Side-chain replacements in a minibinder against a Phnomibacter LEA-2 domain protein

The target was a late embryogenesis abundant protein from Phnomibacter, containing a LEA-2 subgroup domain. Its site was a largely hydrophobic surface formed by strands and two helical segments, one near the C-terminus. The binder was a 63-residue protein with three helices. All structures and binding outcomes described here came from computation, and none was measured.

Target sequence: MQKLVNIATLLLLLTACKAPQALQYNSIGAIQVQSIDMQTTDGIVDISFYNPNAFEVQLNRVEAVLSINNQPAGKANMDTLIAMTGLTNSTLPVRIQLNNQLLLGQSMQLLLGGSIPYQIEGFAMAGKKKPRWKIPFSQQGAFTRQMLEKLFR

Starting binder sequence: FSFEEFKKRMPKDKQEQLDSVAEKIEEAAEKEAKKGNGEEARYFYYALLLMLLLIFYVLSENQ

Predicted starting complex, target first:
Amino acid sequence: MQKLVNIATLLLLLTACKAPQALQYNSIGAIQVQSIDMQTTDGIVDISFYNPNAFEVQLNRVEAVLSINNQPAGKANMDTLIAMTGLTNSTLPVRIQLNNQLLLGQSMQLLLGGSIPYQIEGFAMAGKKKPRWKIPFSQQGAFTRQMLEKLFR
Amino acid sequence: FSFEEFKKRMPKDKQEQLDSVAEKIEEAAEKEAKKGNGEEARYFYYALLLMLLLIFYVLSENQ
């Protein structure tokens, strides 16, 4: 009987300390181009996320690398502290830097070869009171000639 | 390629953003052409615009 009470108490403590649910990507909002030249595109992109938790989530650091055809073609970072209110959408201002020469080097391959793979890899620092959790993320896909042809329609 | 036809398929708030990007591209192309890079600079920036639009399209479709 003593062991059952101890187990039940431990289980109650575990449920009281629920882990945060993942933030949900909504959309890309405003795009502010800071500069474009032959080497780089520099801008700020507002990205909307939903916090499905009832509690506030602190987020202060996002770092990501975009790779195209296995070459690092750009990077993204956010160093602004964002307090994401529970059960609410929040906007993250993310700075983007793209390597224009690499992007254009791939454009001819897309037209001739039909497909270019891409990868986005990075992490975010998040938490309830202090952003202590390093949350890695990755996404993979391809830019295809079919997608490019849809721009012409 | 028709930028205006692509833009019309987007929500109105995205259309303003696309116009801003196209303006920055045109400004960069004109500045580079004045440095003596001529028509090659224009081809470079138009190709860049297409690649940026492709990235924008893919990211918008992934929701």

Each mutant was made from the best design so far and compared with it. Replacements always refer to binder positions.

(1) E32L was predicted to be damaging. Glu32, in the binder's second helix, had packed against target Met38. Although leucine might seem a natural partner for methionine, the mutant had no reliable pose to explain the result. The starting design was retained.

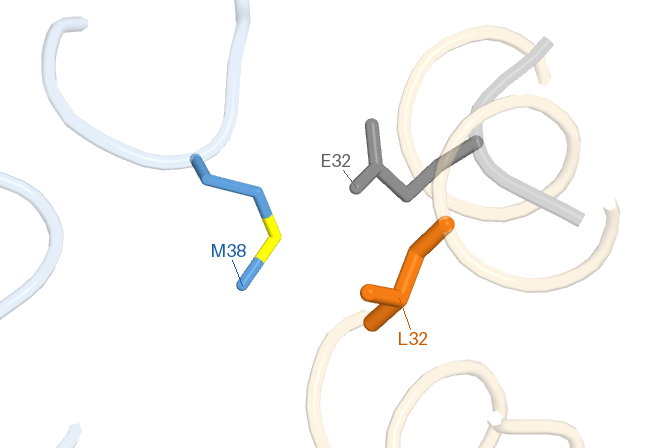
E32L beside target Met38, with the old side chain gray, the new one orange and target residues blue. In every panel, a dashed line is a polar contact in that particular model; the text follows the consensus of the predictions, so the two can differ.

(2) K14R was favored by the calculation. In the second helix, Lys14 had hydrogen-bonded to the backbone of target Ile28, whereas arginine bonded to both Ile28 and Gly29. Its branched guanidinium group may be well suited to bridging neighboring carbonyls on a strand. This mutant became the best design so far.

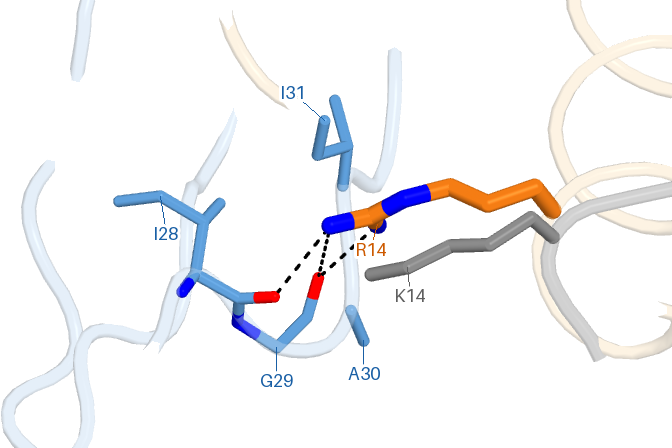
K14R with target Ile28, Gly29, Ala30 and Ile31.

(3) K24Q with Q63E was strongly disfavored and was discarded. Lys24, in the second helix, had lain across target Val33, Gln34 and Ile36, but the shorter glutamine reached only Val33. At the binder's C-terminus, Gln63 had grazed target Ser27, and glutamate found no lasting partner. Reduced coverage of the strand was a plausible cause, although the added negative charge could also have contributed.

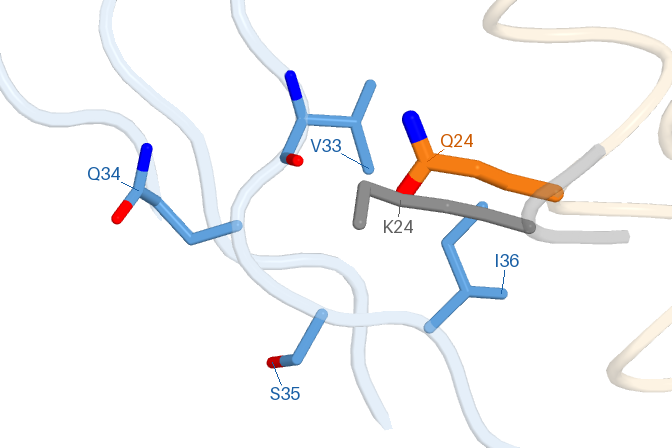
K24Q with target Val33, Gln34, Ser35 and Ile36.

(4) R14K with L48M was predicted to be tolerated, with no clear gain or loss. Lysine here bonded to the backbones of both target Ile28 and Gly29, so that arrangement did not require arginine. In the third helix, Met48 kept leucine's packing on target Asn100 and also reached Leu104. The two effects could have offset each other, and the best design so far was unchanged.

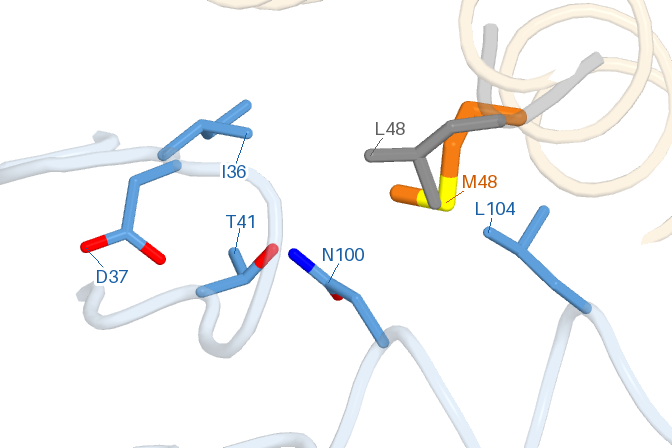
L48M with target Ile36, Asp37, Thr41, Asn100 and Leu104.

(5) Combining R14K with F44N was predicted to be severely damaging. Phe44, in the third helix, had packed against target Met38, Gln101 and Leu104, and the mutant could not be placed with confidence. Because earlier designs had accommodated Lys14, suspicion fell mainly on the small, polar asparagine. Neither replacement was kept.

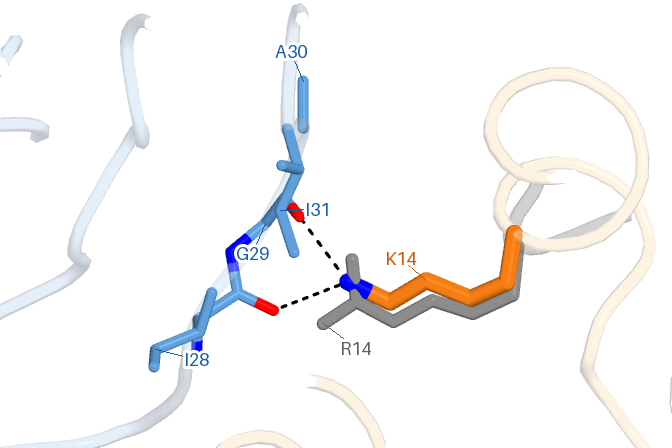
R14K with target Ile28, Gly29, Ala30 and Ile31.

(6) The calculation heavily disfavored E32L with L52P, and the pair was dropped. No dependable pose emerged, as with E32L alone. Binder Leu52 had only brushed target Ile36, Thr41 and Leu98, but it lay within the third helix. Proline lacks a backbone amide hydrogen and may have disrupted that helix.

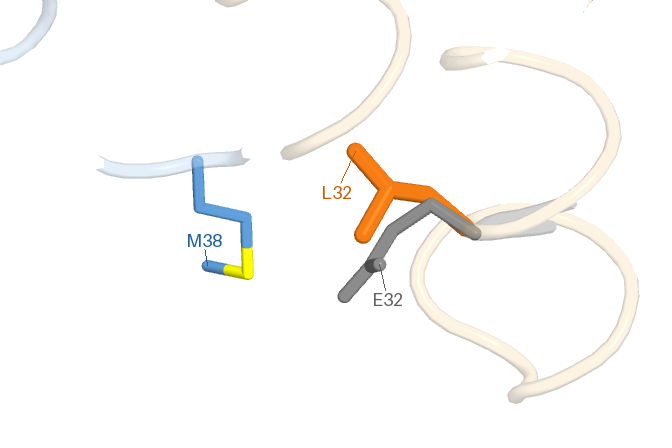
E32L beside target Met38.

(7) A47M with L54F was predicted to be highly damaging. In the third helix, Ala47 had packed on target Leu104, which methionine scarcely reached. Phe54 retained leucine's contacts with target Phe143 and Met147 and added Leu110, Leu148 and Leu151. Elsewhere, binder Phe1 lost target Leu151 and binder Gln17 lost its packing on target Ile31. The rigid ring might have shifted the binder, but its effect was not isolated. The mutant was set aside.

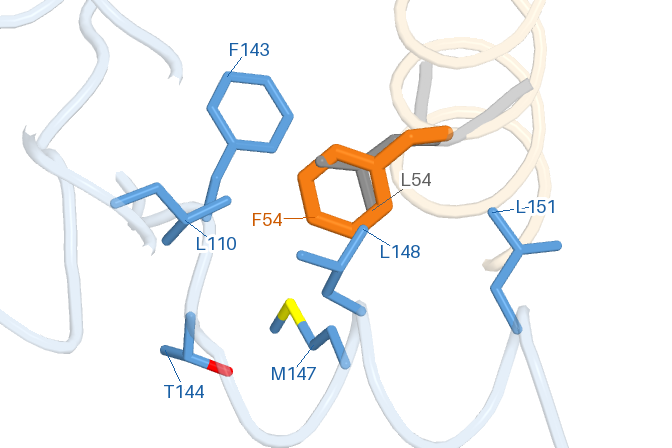
L54F with target Leu110, Phe143, Thr144, Met147, Leu148 and Leu151.

(8) F6Y with F56Y was disfavored by the calculation and was not retained. Tyr6, in the first helix, still packed on target Leu151, and Tyr56, in the third, on target Ile31. However, binder Arg14 lost its bonds to the target strand, and binder Arg9 its bond to the backbone of target Lys150. Hydroxyl groups beside these nonpolar partners may have been awkward to accommodate.

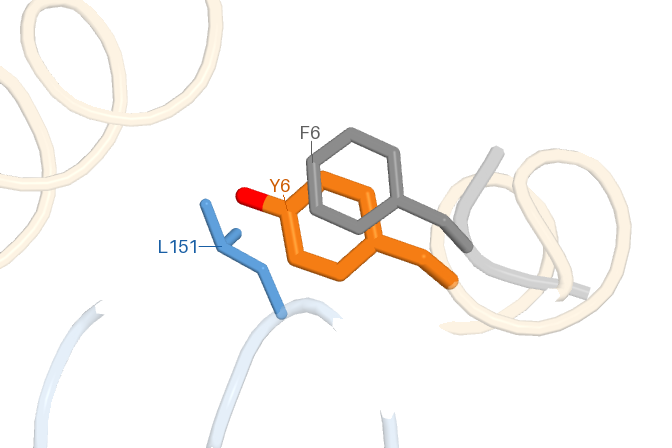
F6Y beside target Leu151.

(9) S20N with I25V was predicted to be advantageous. In the second helix, Ser20 had made no persistent contact, whereas the longer asparagine hydrogen-bonded to the backbone of target Val33. Val25 preserved isoleucine's packing on target Ile36, and binder Ala28 regained contact with that residue. The new bond and a closer fit could each have helped. Both replacements entered the best design so far.

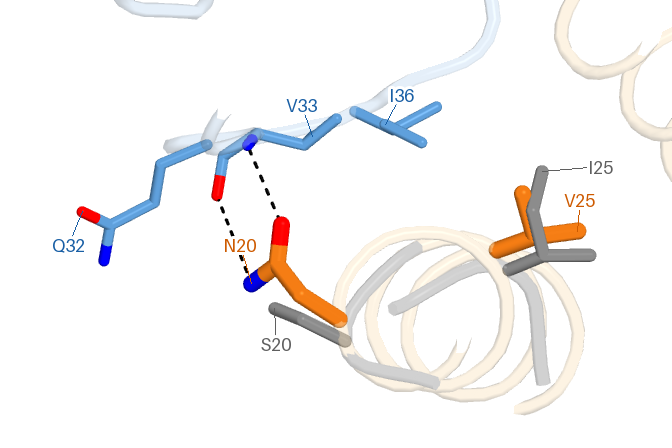
S20N and I25V with target Gln32, Val33 and Ile36.

(10) Q17L with L48Q was strongly disfavored. Binder Gln17 had packed on target Ala30 and Ile31 and bonded to the Ile31 backbone, which a leucine side chain cannot do. Binder Leu48, packed on target Asn100, became polar at the same time. Without a credible pose, the two effects could not be separated, and both replacements were dropped.

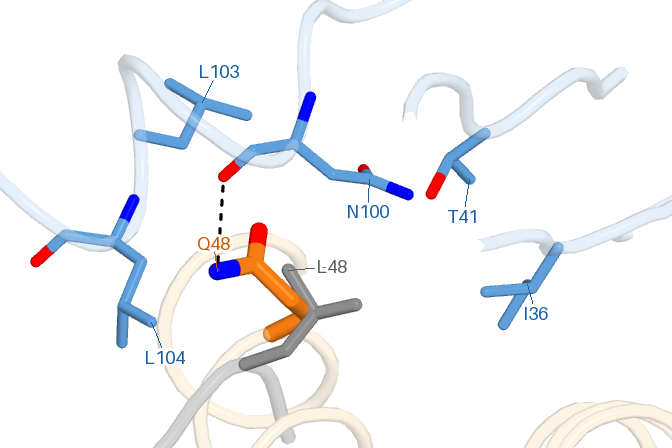
L48Q with target Ile36, Thr41, Asn100, Leu103 and Leu104.

(11) F44R with L50K was predicted to be damaging and was not carried forward. Binder Arg44 kept target Met38 but lost the phenylalanine's contacts with Gln101 and Leu104. Position 50, also in the third helix, exchanged a glancing contact with target Leu151 for one with Phe152. Lost ring packing and new charges near hydrophobic surface were both possible causes.

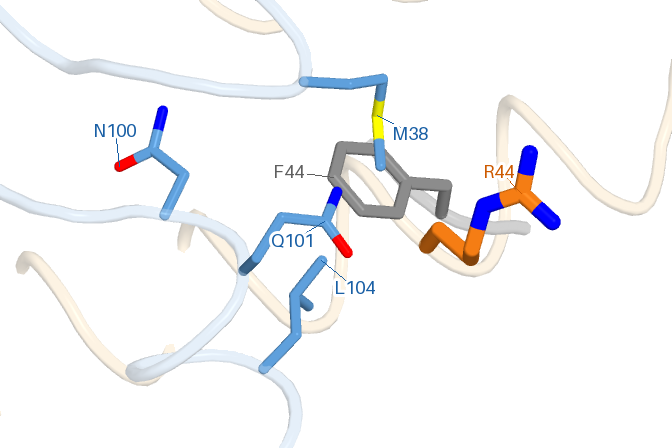
F44R with target Met38, Asn100, Gln101 and Leu104.

(12) F44M alone was heavily disfavored by the calculation. Methionine, like arginine, packed only on target Met38, leaving Gln101 and Leu104. This suggested that hydrophobicity was insufficient and that the broad ring was needed to span the target's loop and helix. Binder Phe44 was kept.

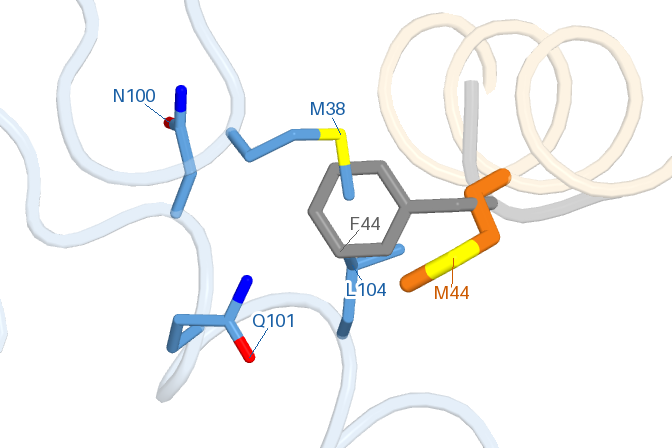
F44M with target Met38, Asn100, Gln101 and Leu104.

(13) On its own, L48Q was predicted to be severely damaging. Glutamine still packed on target Asn100 and even formed hydrogen bonds with Thr41 and Asn100, while binder Phe44 lost target Gln101 and binder Leu52 lost target Thr41. The bonds probably did not repay the cost of burying an amide, consistent with nonpolar methionine having been tolerated in mutant 4. Leucine remained.

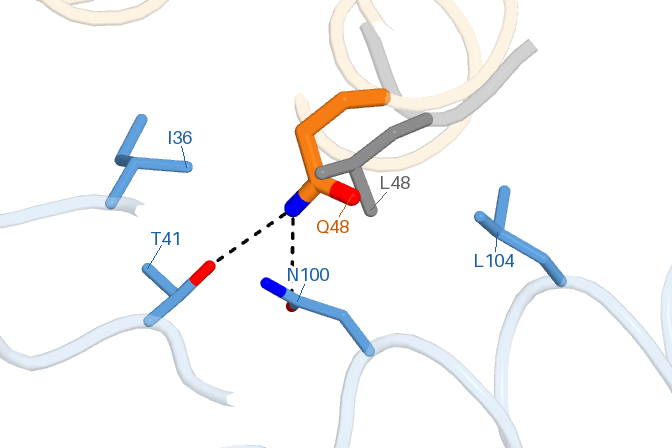
L48Q with target Ile36, Thr41, Asn100 and Leu104.

(14) F1V with R9E was strongly disfavored and was abandoned. The binder's N-terminal Phe1 had packed on target Leu151 and Phe152, and Arg9, in the first helix, had bonded to the backbones of target Lys150, Leu151 and Arg153. The mutant's pose was uncertain. Valine offers less surface and glutamate cannot donate to carbonyls, so either could have loosened the modelled hold on the target's C-terminus.

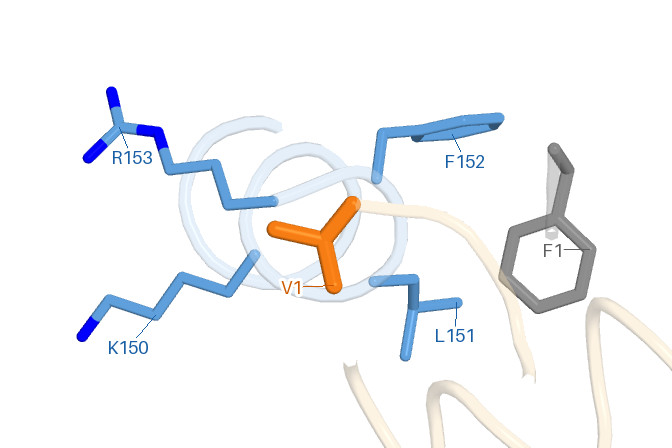
F1V laid onto the earlier design's pose, with target Lys150, Leu151, Phe152 and Arg153.

(15) The calculation predicted F44L to be highly damaging. Leucine reached only target Met38, and nearby binder Glu32 and Ala47 lost target Met38 and Leu104, respectively. The result strengthened the inference that position 44 needed the ring's breadth, and phenylalanine stayed.

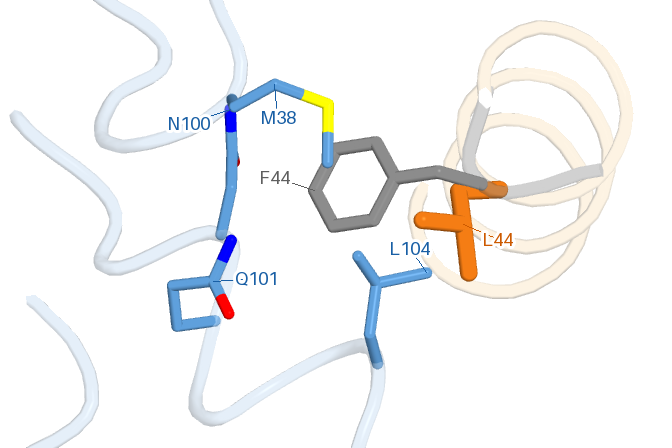
F44L with target Met38, Asn100, Gln101 and Leu104.

(16) E23D with L48Q was heavily disfavored and was discarded. Neither acid at position 23, in the second helix, held a steady contact with the target. Binder Gln48 packed on target Asn100, this time without hydrogen bonds. L48Q alone had caused a large predicted loss, so little could be concluded about E23D.

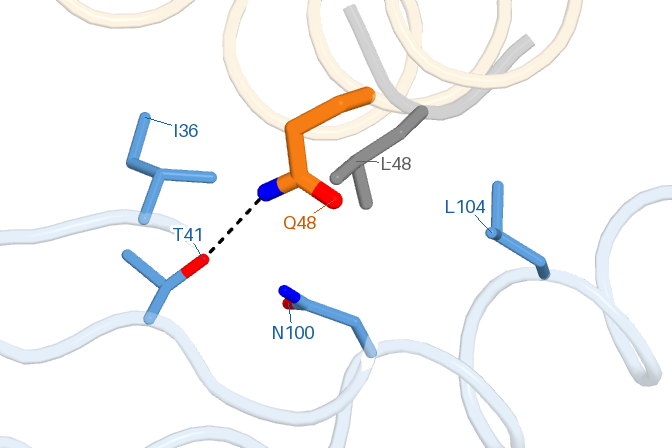
L48Q with target Ile36, Thr41, Asn100 and Leu104.

(17) A47R with L54M was favored by the calculation. Binder Arg47 maintained packing on target Leu104, presumably through its aliphatic stem. Binder Met54 kept target Phe143 and Met147, gave up Leu151 and gained Leu110 and Leu148. Phenylalanine had also reached those residues in mutant 7, so flexibility may have mattered more than reach, although neither replacement was tested alone. This mutant became the best design so far.

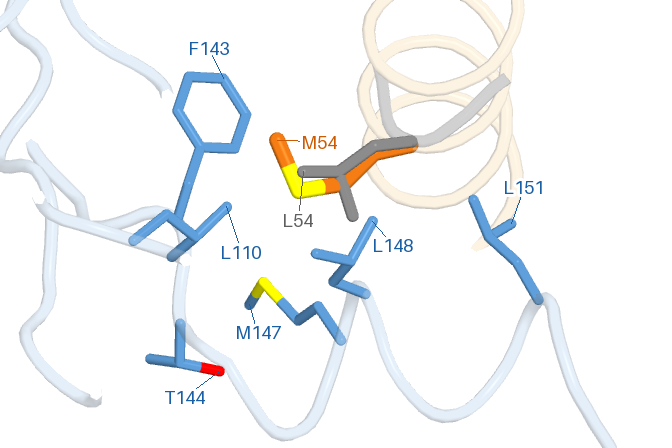
L54M with target Leu110, Phe143, Thr144, Met147, Leu148 and Leu151.

(18) L53V with F56M was predicted to be severely damaging. In the third helix, the shorter Val53 nearly lost leucine's contact with target Leu151. Met56 still met target Ile31, but binder Leu59 no longer did. Reduced bulk at either position, or valine's lower helix propensity, could have been responsible. The pair was not adopted.

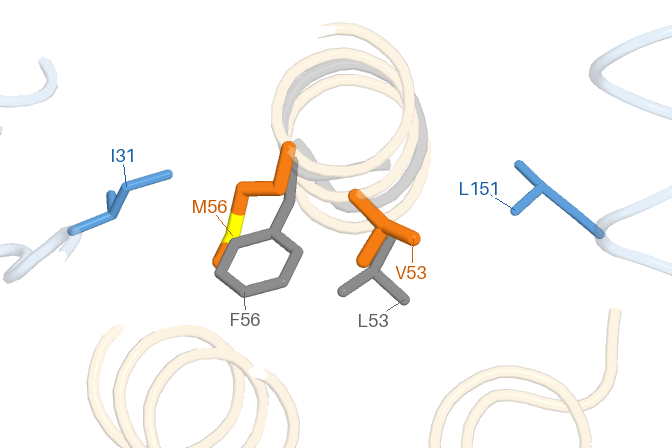
F56M and L53V with target Ile31 and Leu151.

(19) F1M was strongly disfavored by the calculation. Methionine gave up the ring's packing on target Leu151 and Phe152, instead resting on Arg153 and forming main-chain hydrogen bonds with Phe152 and Arg153. Binder Leu53 also lost target Leu151. The new bonds apparently did not compensate for the lost hydrophobic cover, and Phe1 was retained.

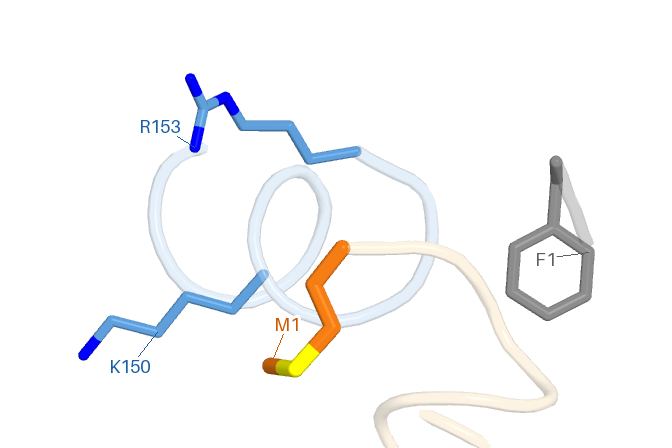
F1M with target Lys150 and Arg153, with the old binder laid onto the new pose.

The best design overall was mutant 17, which carried K14R, S20N, I25V, A47R and L54M. The calculation favored it over the starting design by a wide margin and modelled its interface with confidence.

Final binder sequence: FSFEEFKKRMPKDRQEQLDNVAEKVEEAAEKEAKKGNGEEARYFYYRLLLMLLMIFYVLSENQ

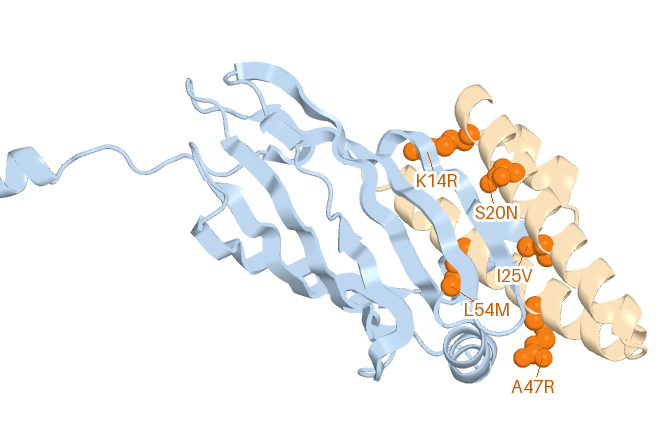
The final complex, with the target pale blue, the binder pale orange and side chains that differ from the start shown as orange spheres.

For this target, the predictions favored polar side chains along the strand backbone and closely fitted nonpolar ones against the helices. Binder Arg14, Gln17 and Asn20 supplied hydrogen bonds to the backbone between target Ile28 and Val33, the long Lys24 covered target Val33, Gln34 and Ile36, and binder Arg9 bonded to the target's C-terminal backbone. The clearest preferences were for phenylalanine at binder position 44, spanning target Met38, Gln101 and Leu104, phenylalanine at position 1, on target Leu151 and Phe152, and a nonpolar residue at position 48. On evidence from paired replacements, the predictions also favored flexible methionine at position 54, among target Leu110, Phe143, Met147 and Leu148, with arginine at 47 and valine at 25.

The predictions argued against giving up the rings at binder positions 1 and 44, placing glutamine at 48 or substituting leucine for Glu32. Less certainly, they disfavored proline within the third helix, tyrosine at 6 and 56, and shorter side chains at 24 and 53. Additional contacts or hydrogen bonds did not by themselves improve predicted binding, particularly when established hydrophobic packing was lost.